# Mutating a nanobody against a helix-turn-helix regulator

Target, a helix-turn-helix transcriptional regulator from an Actinomycetes bacterium: MVQYSTTVDRAFAALADPTRRAVLERLGSGSATISELAEPFGMSLTGMKKHIRLLEEARLVTTEKVGRVRRCMLAPYAFKGISTWLQRLDRFAHVVEQTKGDR

Starting nanobody (both chains numbered sequentially): QVQLVESGGGLVQAGGSLRLSCAASGSNFSSSTLGWYRQAPGKQRELVAAILPYGVTNYADSVKGRFTISRDNAKNTVYLQMNSLKPGDTAVYYCNLVEFRGGGNYYYWGQGTQVTVSS

Predicted starting complex, target first:
């Protein structure tokens, strides 16, 4: 449980940034180099590398060296812990709906 | 086939405002990144503003606080509101759409619209 909790915490911290969410959306369409991510986002390579490092530390992204470049891709099963927690959030929203009528 | 049509350019006095529009067709607009670039005579085309899916925006330092990019996914249209215009903003402004598929970035460009800021 400690490993699971730490991984979910890191994933939510990484997702709290809208730029990192957009990076994950782009990687949903396939792998990309740092420059391929940075260019359409209007962002410096240094800025994008910092985001990728945070996503890697959160185990949402993996990178692989292919020739002279590093390609980024979604990590396998990256969102399992978040998905499980979000299922519990749906139950919280259901409880809130049930209590609206009591007031 | 992706097509981009810019409008809203023109001549304006310094301090004035213009709103550029770009209508897109033939693309999956809502999942694409949209941008405005500009090119002054003798200079390289430079990014002015980008808007990612879900509304994340980035701006060139020279336009921050004066320009606002926005998108309307229902109309497949991206906008650039340009306030407090300066003569240095004079350029041809290009709409850009980037599709992401098969691990590639596919760039599409409009024909451009002239913005001229007189002192």
């Amino acid at each position: 449980m400690v490993q699971y909790s730490t991984t979910v915490d890191r994933a939510f911290a990484a997702l709290a940034d809208p730029t990192r969410r957009a990076v994950l959306e782009r990687l949903g369409s396939g792998s990309a180099t740092i420059s391929e991510l940075a260019e359409p986002f209007g962002m410096s390579l240094t800025g994008m590398k910092k985001h990728i490092r945070l996503l890697e530390e959160a185990r949402l992204v993996t990178t692989e060296k292919v020739g002279r470049v590093r390609r980024c891709m979604l990590a396998p099963y990256a969102f399992k812990g978040i998905s499980t927690w979000l299922q519990r959030l749906d139950r919280f929203a259901h409880v809130v709906e049930q209590t609206k009528g009591d007031r | 086939q992706v097509q981009l049509v810019e409008s809203g350019g023109g001549l304006v006095q310094a301090g004035g405002s213009l709103r550029l529009s770009c209508a897109a067709s033939g693309s999956n607009f809502s999942s694409s990144t949209l941008g405005w670039y500009r090119q002054a005579p003798g200079k390289q085309r430079e990014l002015v503003a980008a808007i990612l899916p879900y509304g994340v925006t980035n701006y060139a330092d020279s336009v921050k606080g004066r320009f606002t990019i926005s998108r309307d996914n229902a109309k497949n249209t991206v906008y650039l509101q340009m306030n407090s215009l300066k003569p240095g903003d004079t350029a041809v402004y290009y709409c850009n759409l980037v599709e992401f598929r098969g691990g590639g970035n596919y760039y599409y460009w409009g024909q451009g619209t002239q913005v001229t800021v007189s002192s």

All structures and outcomes here are computed, with each mutation's effect inferred from a model rather than measured.

## Step 1: F100W, G103S, G104V

In the binder's CDR3, F100 packs against target R26 and P40, G103's backbone hydrogen-bonds to R26 and S29, and G104 grazes R26. What happens when all three grow?

Prediction: The trio is helpful and becomes the parent, the design that later mutations build on. W100 lies against R26 and S29, giving up P40. S103 trades its S29 bond for hydrogen bonds to target S31, which may explain the gain, though no mutation is isolated.

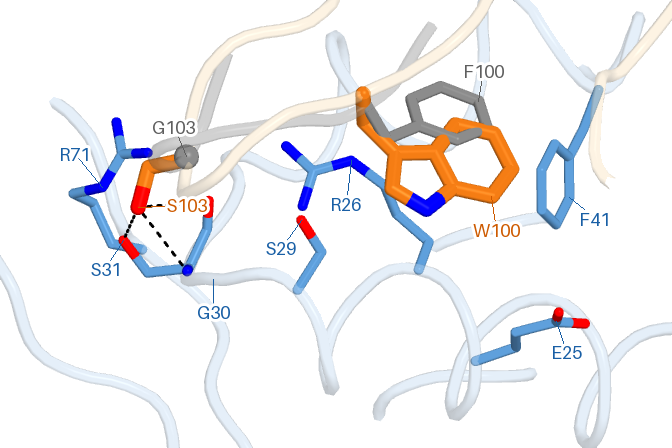
G103S and F100W near target R26, S29 and S31, with old side chains gray, new ones orange and target residues blue. Throughout, dashed lines are the polar contacts of just the one model drawn; the text counts only contacts that most of the models share.

## Step 2: G55S, V56Y

In CDR2, G55 has no steady contact and V56 rests on target P18. How do a serine and a tyrosine fare here?

Prediction: The pair ranks far lower, and the model cannot place the binder reliably. The parent's contacts do not explain why.

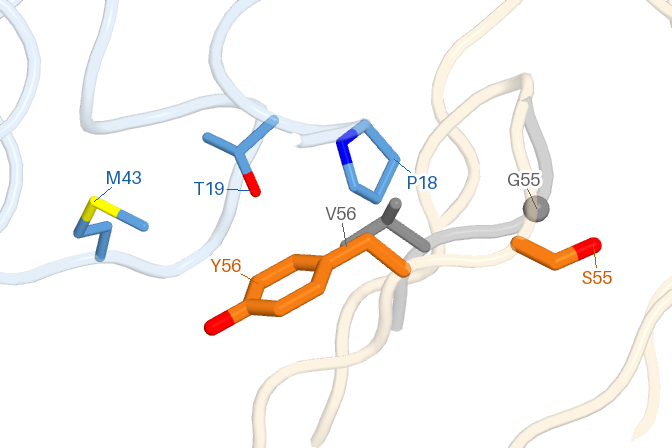
V56Y and G55S near target P18, T19 and M43.

## Step 3: S31D, L52I, R101D

Binder S31, in CDR1, brushes target E25; L52 packs against T19, A22 and F41; R101 brushes S29. What do two acids and a reshaped hydrophobic side chain do?

Prediction: They are very harmful, leaving no dependable pose. Aspartate near target E25 may be repelled, or isoleucine's branching may fit poorly.

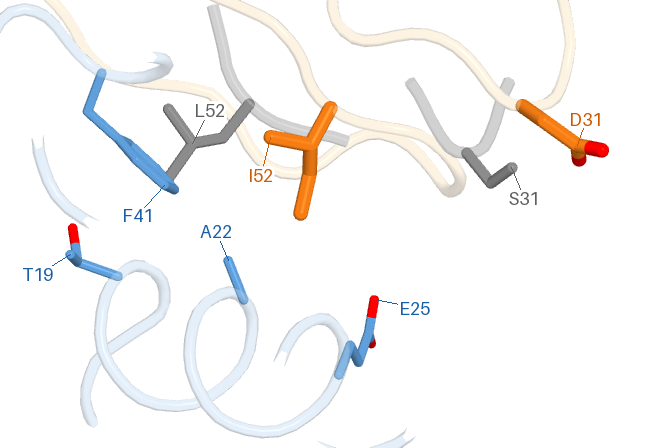
L52I and S31D near target A22, E25 and F41.

## Step 4: P53Y, N58Y, V104Q

Binder P53 and V104 only skim target E25 and R26, respectively, while N58 hydrogen-bonds to F41's backbone and touches G42. How do larger replacements compare?

Prediction: This variant ranks far below the parent, its placement uncertain. Tyrosine may be unable to reproduce N58's short reach to the target backbone.

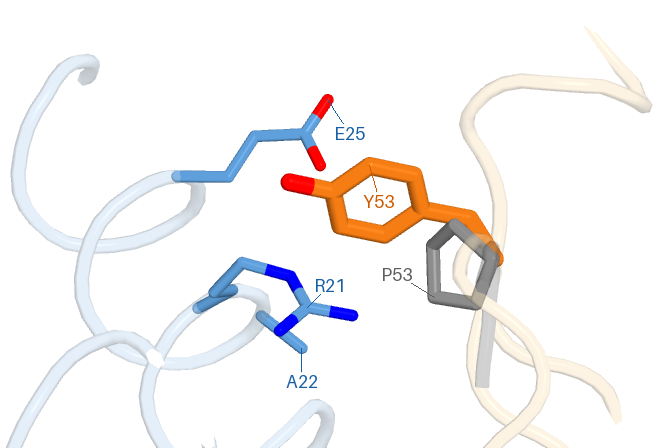
P53Y, overlaid on the parent's pose, near target R21, A22 and E25.

## Step 5: P53D, Y54R, V104L

Binder Y54 lies across target R21, A22 and E25, hydrogen-bonding to the last; P53 and V104 make only glancing contact. What follows from two charges in CDR2 and a leucine in CDR3?

Prediction: The set is very harmful, and no clear pose emerges. Arginine could pair with target E25, but losing the ring and putting aspartate near that acid may cost more.

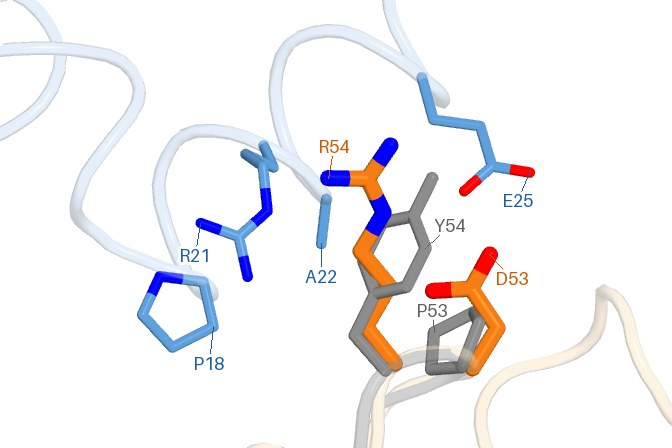
Y54R and P53D, overlaid on the parent's pose, near target R21 and E25.

## Step 6: T33V, A50L, S103D

Binder T33 packs on target P40, A50 sits at the edge of P40, F41 and G42, and S103 bonds to R26 and S31. Where do two more hydrophobic residues and an acid leave the design?

Prediction: It ranks far lower, with no convincing complex. Leucine may crowd position 50, and aspartate lacks serine's hydrogen-bond-donating hydroxyl.

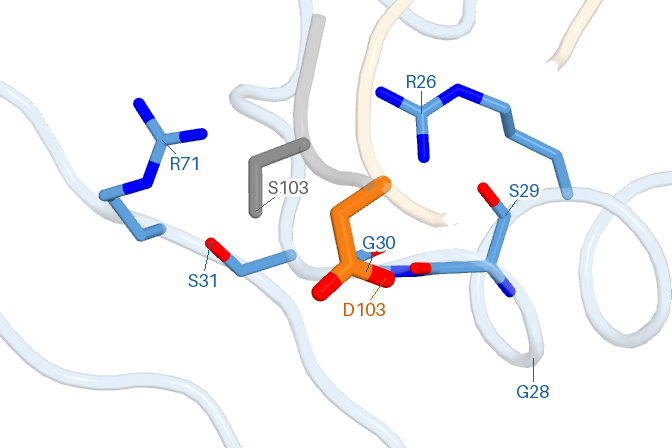
S103D, overlaid on the parent's pose, near target R26, S31 and R71.

## Step 7: S31D, G102S, N105S

Binder S31 brushes target E25, G102's backbone bonds to S29 and G30, and N105 bonds to R26 and E36's backbone. How do these small polar replacements perform?

Prediction: They are very harmful, and the binder's position is unresolved. Serine may be too short to bridge like N105, although S31D also appears in step 3's decline.

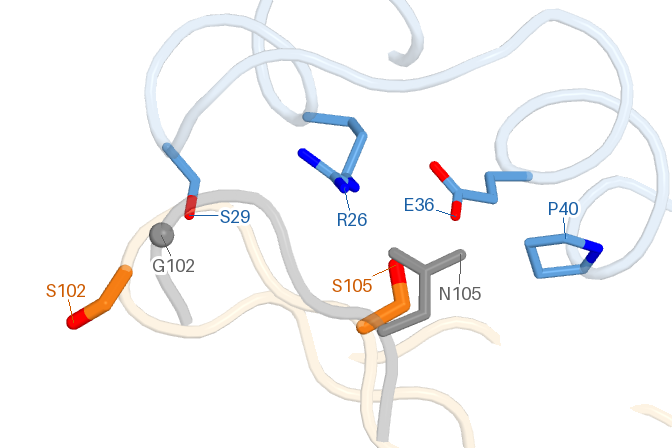
N105S and G102S, overlaid on the parent's pose, near target R26, S29 and E36.

## Step 8: T33A, Y54I, W100M

Binder T33 touches target P40, Y54 covers R21, A22 and E25, and W100 covers R26 and S29. What if all three shrink?

Prediction: The result ranks far lower and lacks a trustworthy pose. Removing two aromatic faces plausibly costs too much packing.

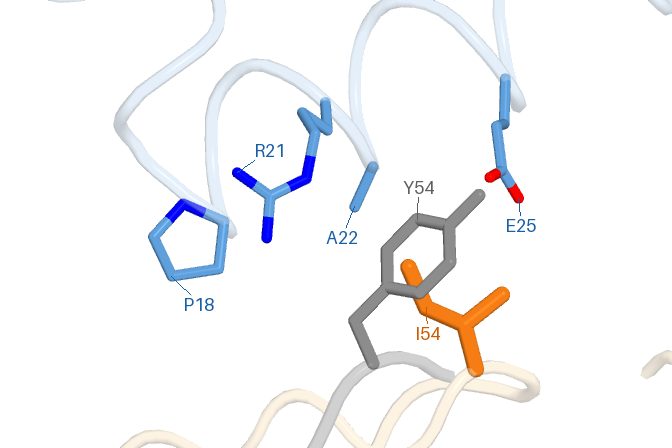
Y54I near target R21, A22 and E25.

## Step 9: T33A, V56Y

Binder T33 still rests on target P40, and V56 on P18. What happens when these previously tried mutations meet?

Prediction: Together they are helpful, giving a new parent. A33 only grazes P40, while Y56 spreads over T19, A22 and F41 and bonds to F41's backbone. That wider coverage may outweigh losses elsewhere, including Y54's bond to E25. A mutation's effect evidently depends on its company.

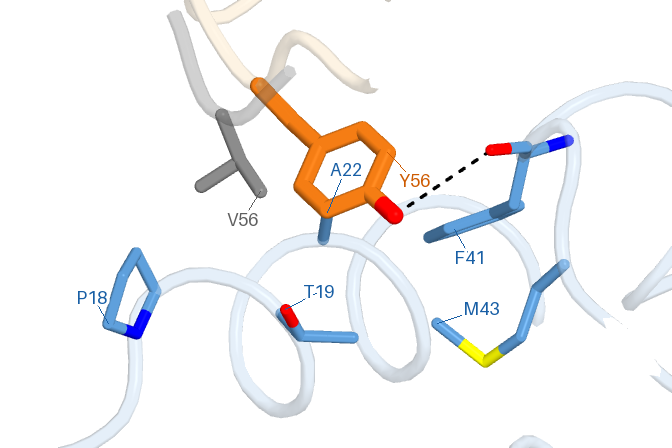
V56Y near target T19, A22 and F41.

## Step 10: L52P, G55S, T57A

Binder L52 now packs only on target F41; G55 and T57 have no steady partner. How does this remodelled CDR2 compare?

Prediction: It ranks higher and takes over as parent. P52 keeps the F41 contact, S55 hydrogen-bonds to P18's backbone, Y56 shifts onto P18, and A33 regains P40. Proline may stiffen the loop favorably, but the credit is shared. The parent now carries both mutations from step 2.

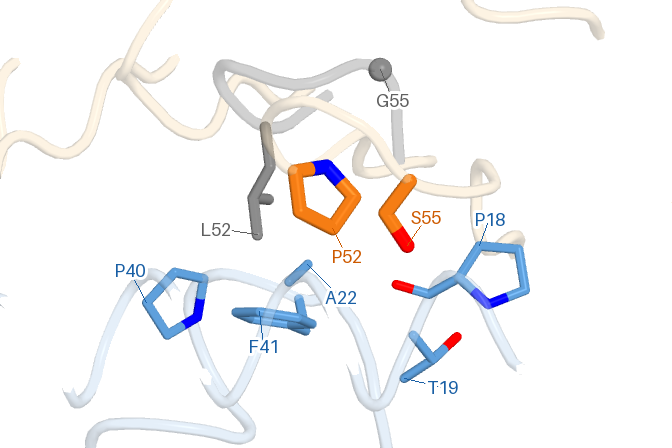
L52P and G55S near target P18 and F41.

## Step 11: A50F, W100Y, N105K

Binder A50 borders target P40, F41 and G42, W100 leans on R26, and N105 links R26 to E36. What do phenylalanine, tyrosine and lysine bring?

Prediction: The combination is very harmful, with no reliable placement. Lysine could repel target R26, and phenylalanine, like leucine earlier, may overfill position 50.

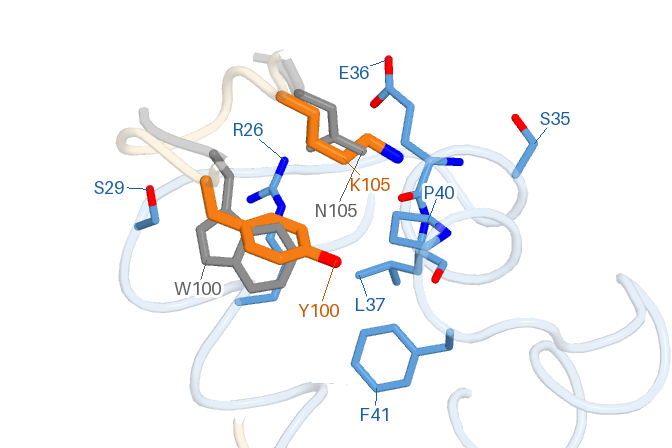
W100Y and N105K, overlaid on the parent's pose, near target R26, E36 and P40.

## Step 12: N58P, G102L, S103Y

Binder N58 hydrogen-bonds to target F41's backbone, G102 to S29, and S103 to R26 and S31. What comes of replacing all three?

Prediction: The variant ranks far lower, its pose indeterminate. Proline cannot donate N58's hydrogen bond, and bulky residues may distort the CDR3 turn.

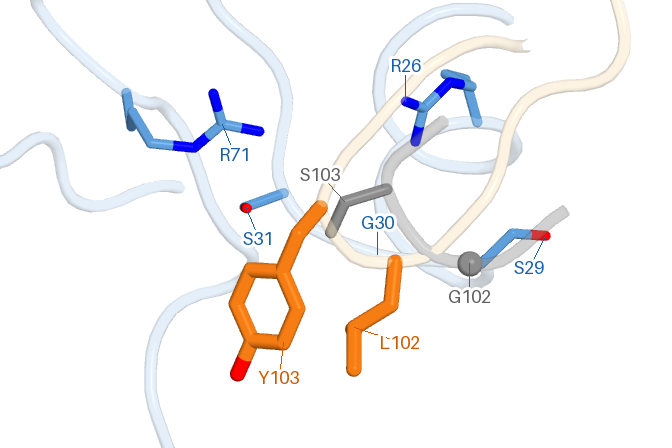
S103Y and G102L near target R26, S29 and S31.

## Step 13: P52F, Y56H, W100F

Binder P52 meets target F41, Y56 meets P18, and W100 meets R26. How does a different ring at each site fare?

Prediction: The exchange is very harmful. F52 touches A22 and F41, H56 moves to R21, and F100 stays on R26. A33 loses P40 and N58 loses its F41 bond, suggesting that the new rings shift the binder's seating.

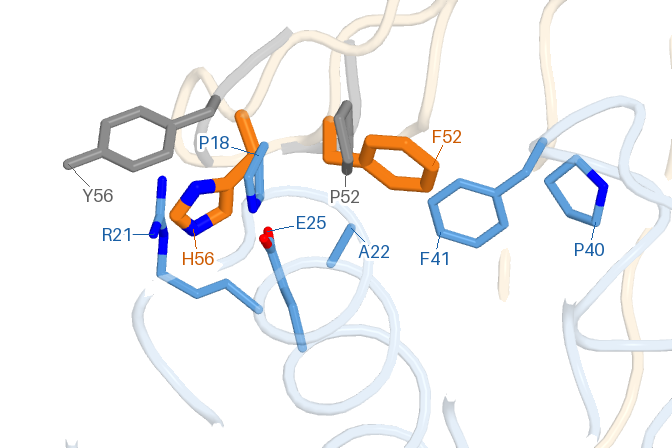
Y56H and P52F near target P18, R21 and F41, with the parent overlaid on the new pose.

## Step 14: V98I, R101E, S103G

Binder V98 packs on target P40, R101 skims S29, and S103 bonds to R26 and S31. What do an extra carbon, a reversed charge and a restored glycine do?

Prediction: They rank far lower. I98 retains P40, E101 has no steady contact, and G103 bonds to R26 and S29. Losing the bonds to target S31 and G102's bond to S29 may matter more than S55's new bonds to T19.

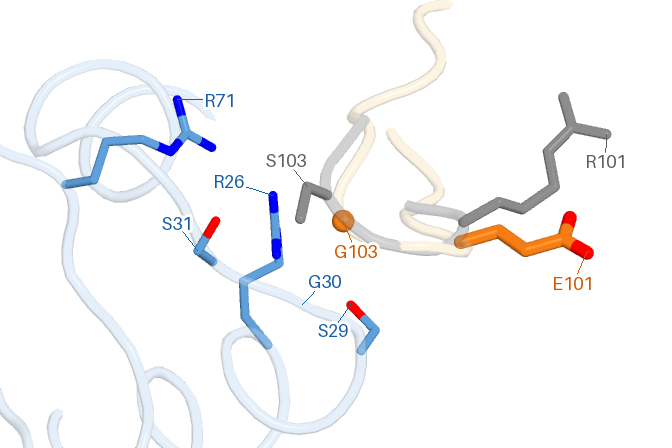
S103G and R101E near target R26, S29 and S31.

## Step 15: G102H, N105Y, Y107K

Binder G102 bonds to target S29, N105 to R26 and E36, and Y107 both packs against and bonds to E39. How do two rings and a lysine compare?

Prediction: This change is very harmful, yielding no credible pose. Lysine might pair with E39, but three hydrogen-bonding positions are disturbed at once.

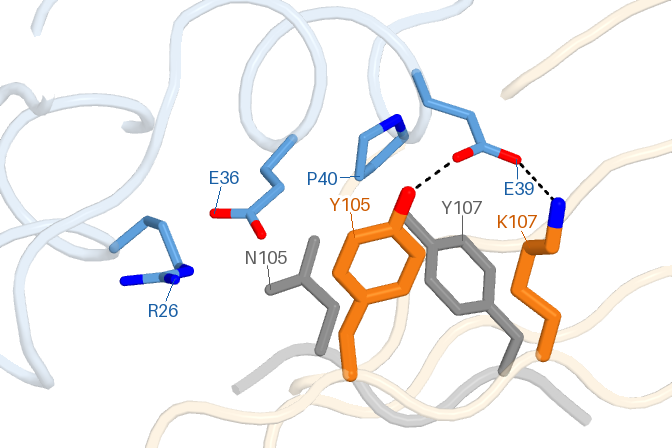
N105Y and Y107K near target R26, E36 and E39.

## Step 16: Y56A, S103A, Y107N

Binder Y56 touches target P18, S103 bonds to R26 and S31, and Y107 engages E39. What is the effect of trimming each?

Prediction: The variant ranks lower. A56 and N107 have no steady contacts. A103 keeps its backbone bond to R26 and packs on target S31, but no longer bonds to it. These combined losses probably explain the drop.

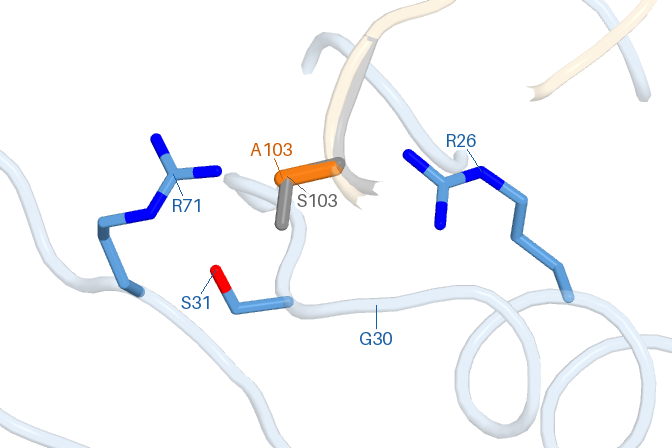
S103A near target R26 and S31.

## What this target wants

The best design comes from step 10 and carries T33A, L52P, G55S, V56Y, T57A, F100W, G103S and G104V. It ranks far higher than the start, with moderate confidence in its predicted interface.

Final sequence: QVQLVESGGGLVQAGGSLRLSCAASGSNFSSSALGWYRQAPGKQRELVAAIPPYSYANYADSVKGRFTISRDNAKNTVYLQMNSLKPGDTAVYYCNLVEWRGSVNYYYWGQGTQVTVSS

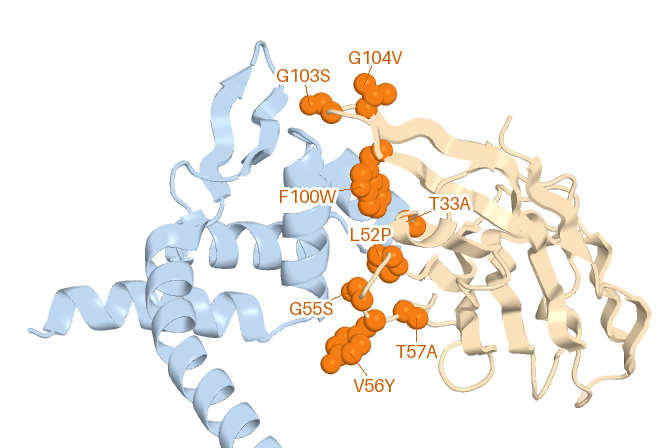
The final complex, with the target pale blue, the binder pale orange and mutated side chains as orange spheres.

The predictions favor compact nonpolar contacts around target P40, F41 and G42, supplied by binder A33, V98, P52 and framework L47, with N58 bonding to F41's backbone. At target P18, they favor S55's hydrogen bond and Y56's ring.

In CDR3, they favor an aromatic residue at 100 against target R26, glycine at 102 beside S29, serine at 103 bonding to target S31, asparagine at 105 bridging R26 and E36, and tyrosine at 107 against E39.

They disfavor bulk at binder positions 50, 102 and 103, acids at 31, 53, 101 and 103, and replacing Y54, N58 or N105. Because every step changes several residues, these are preferences inferred from combinations.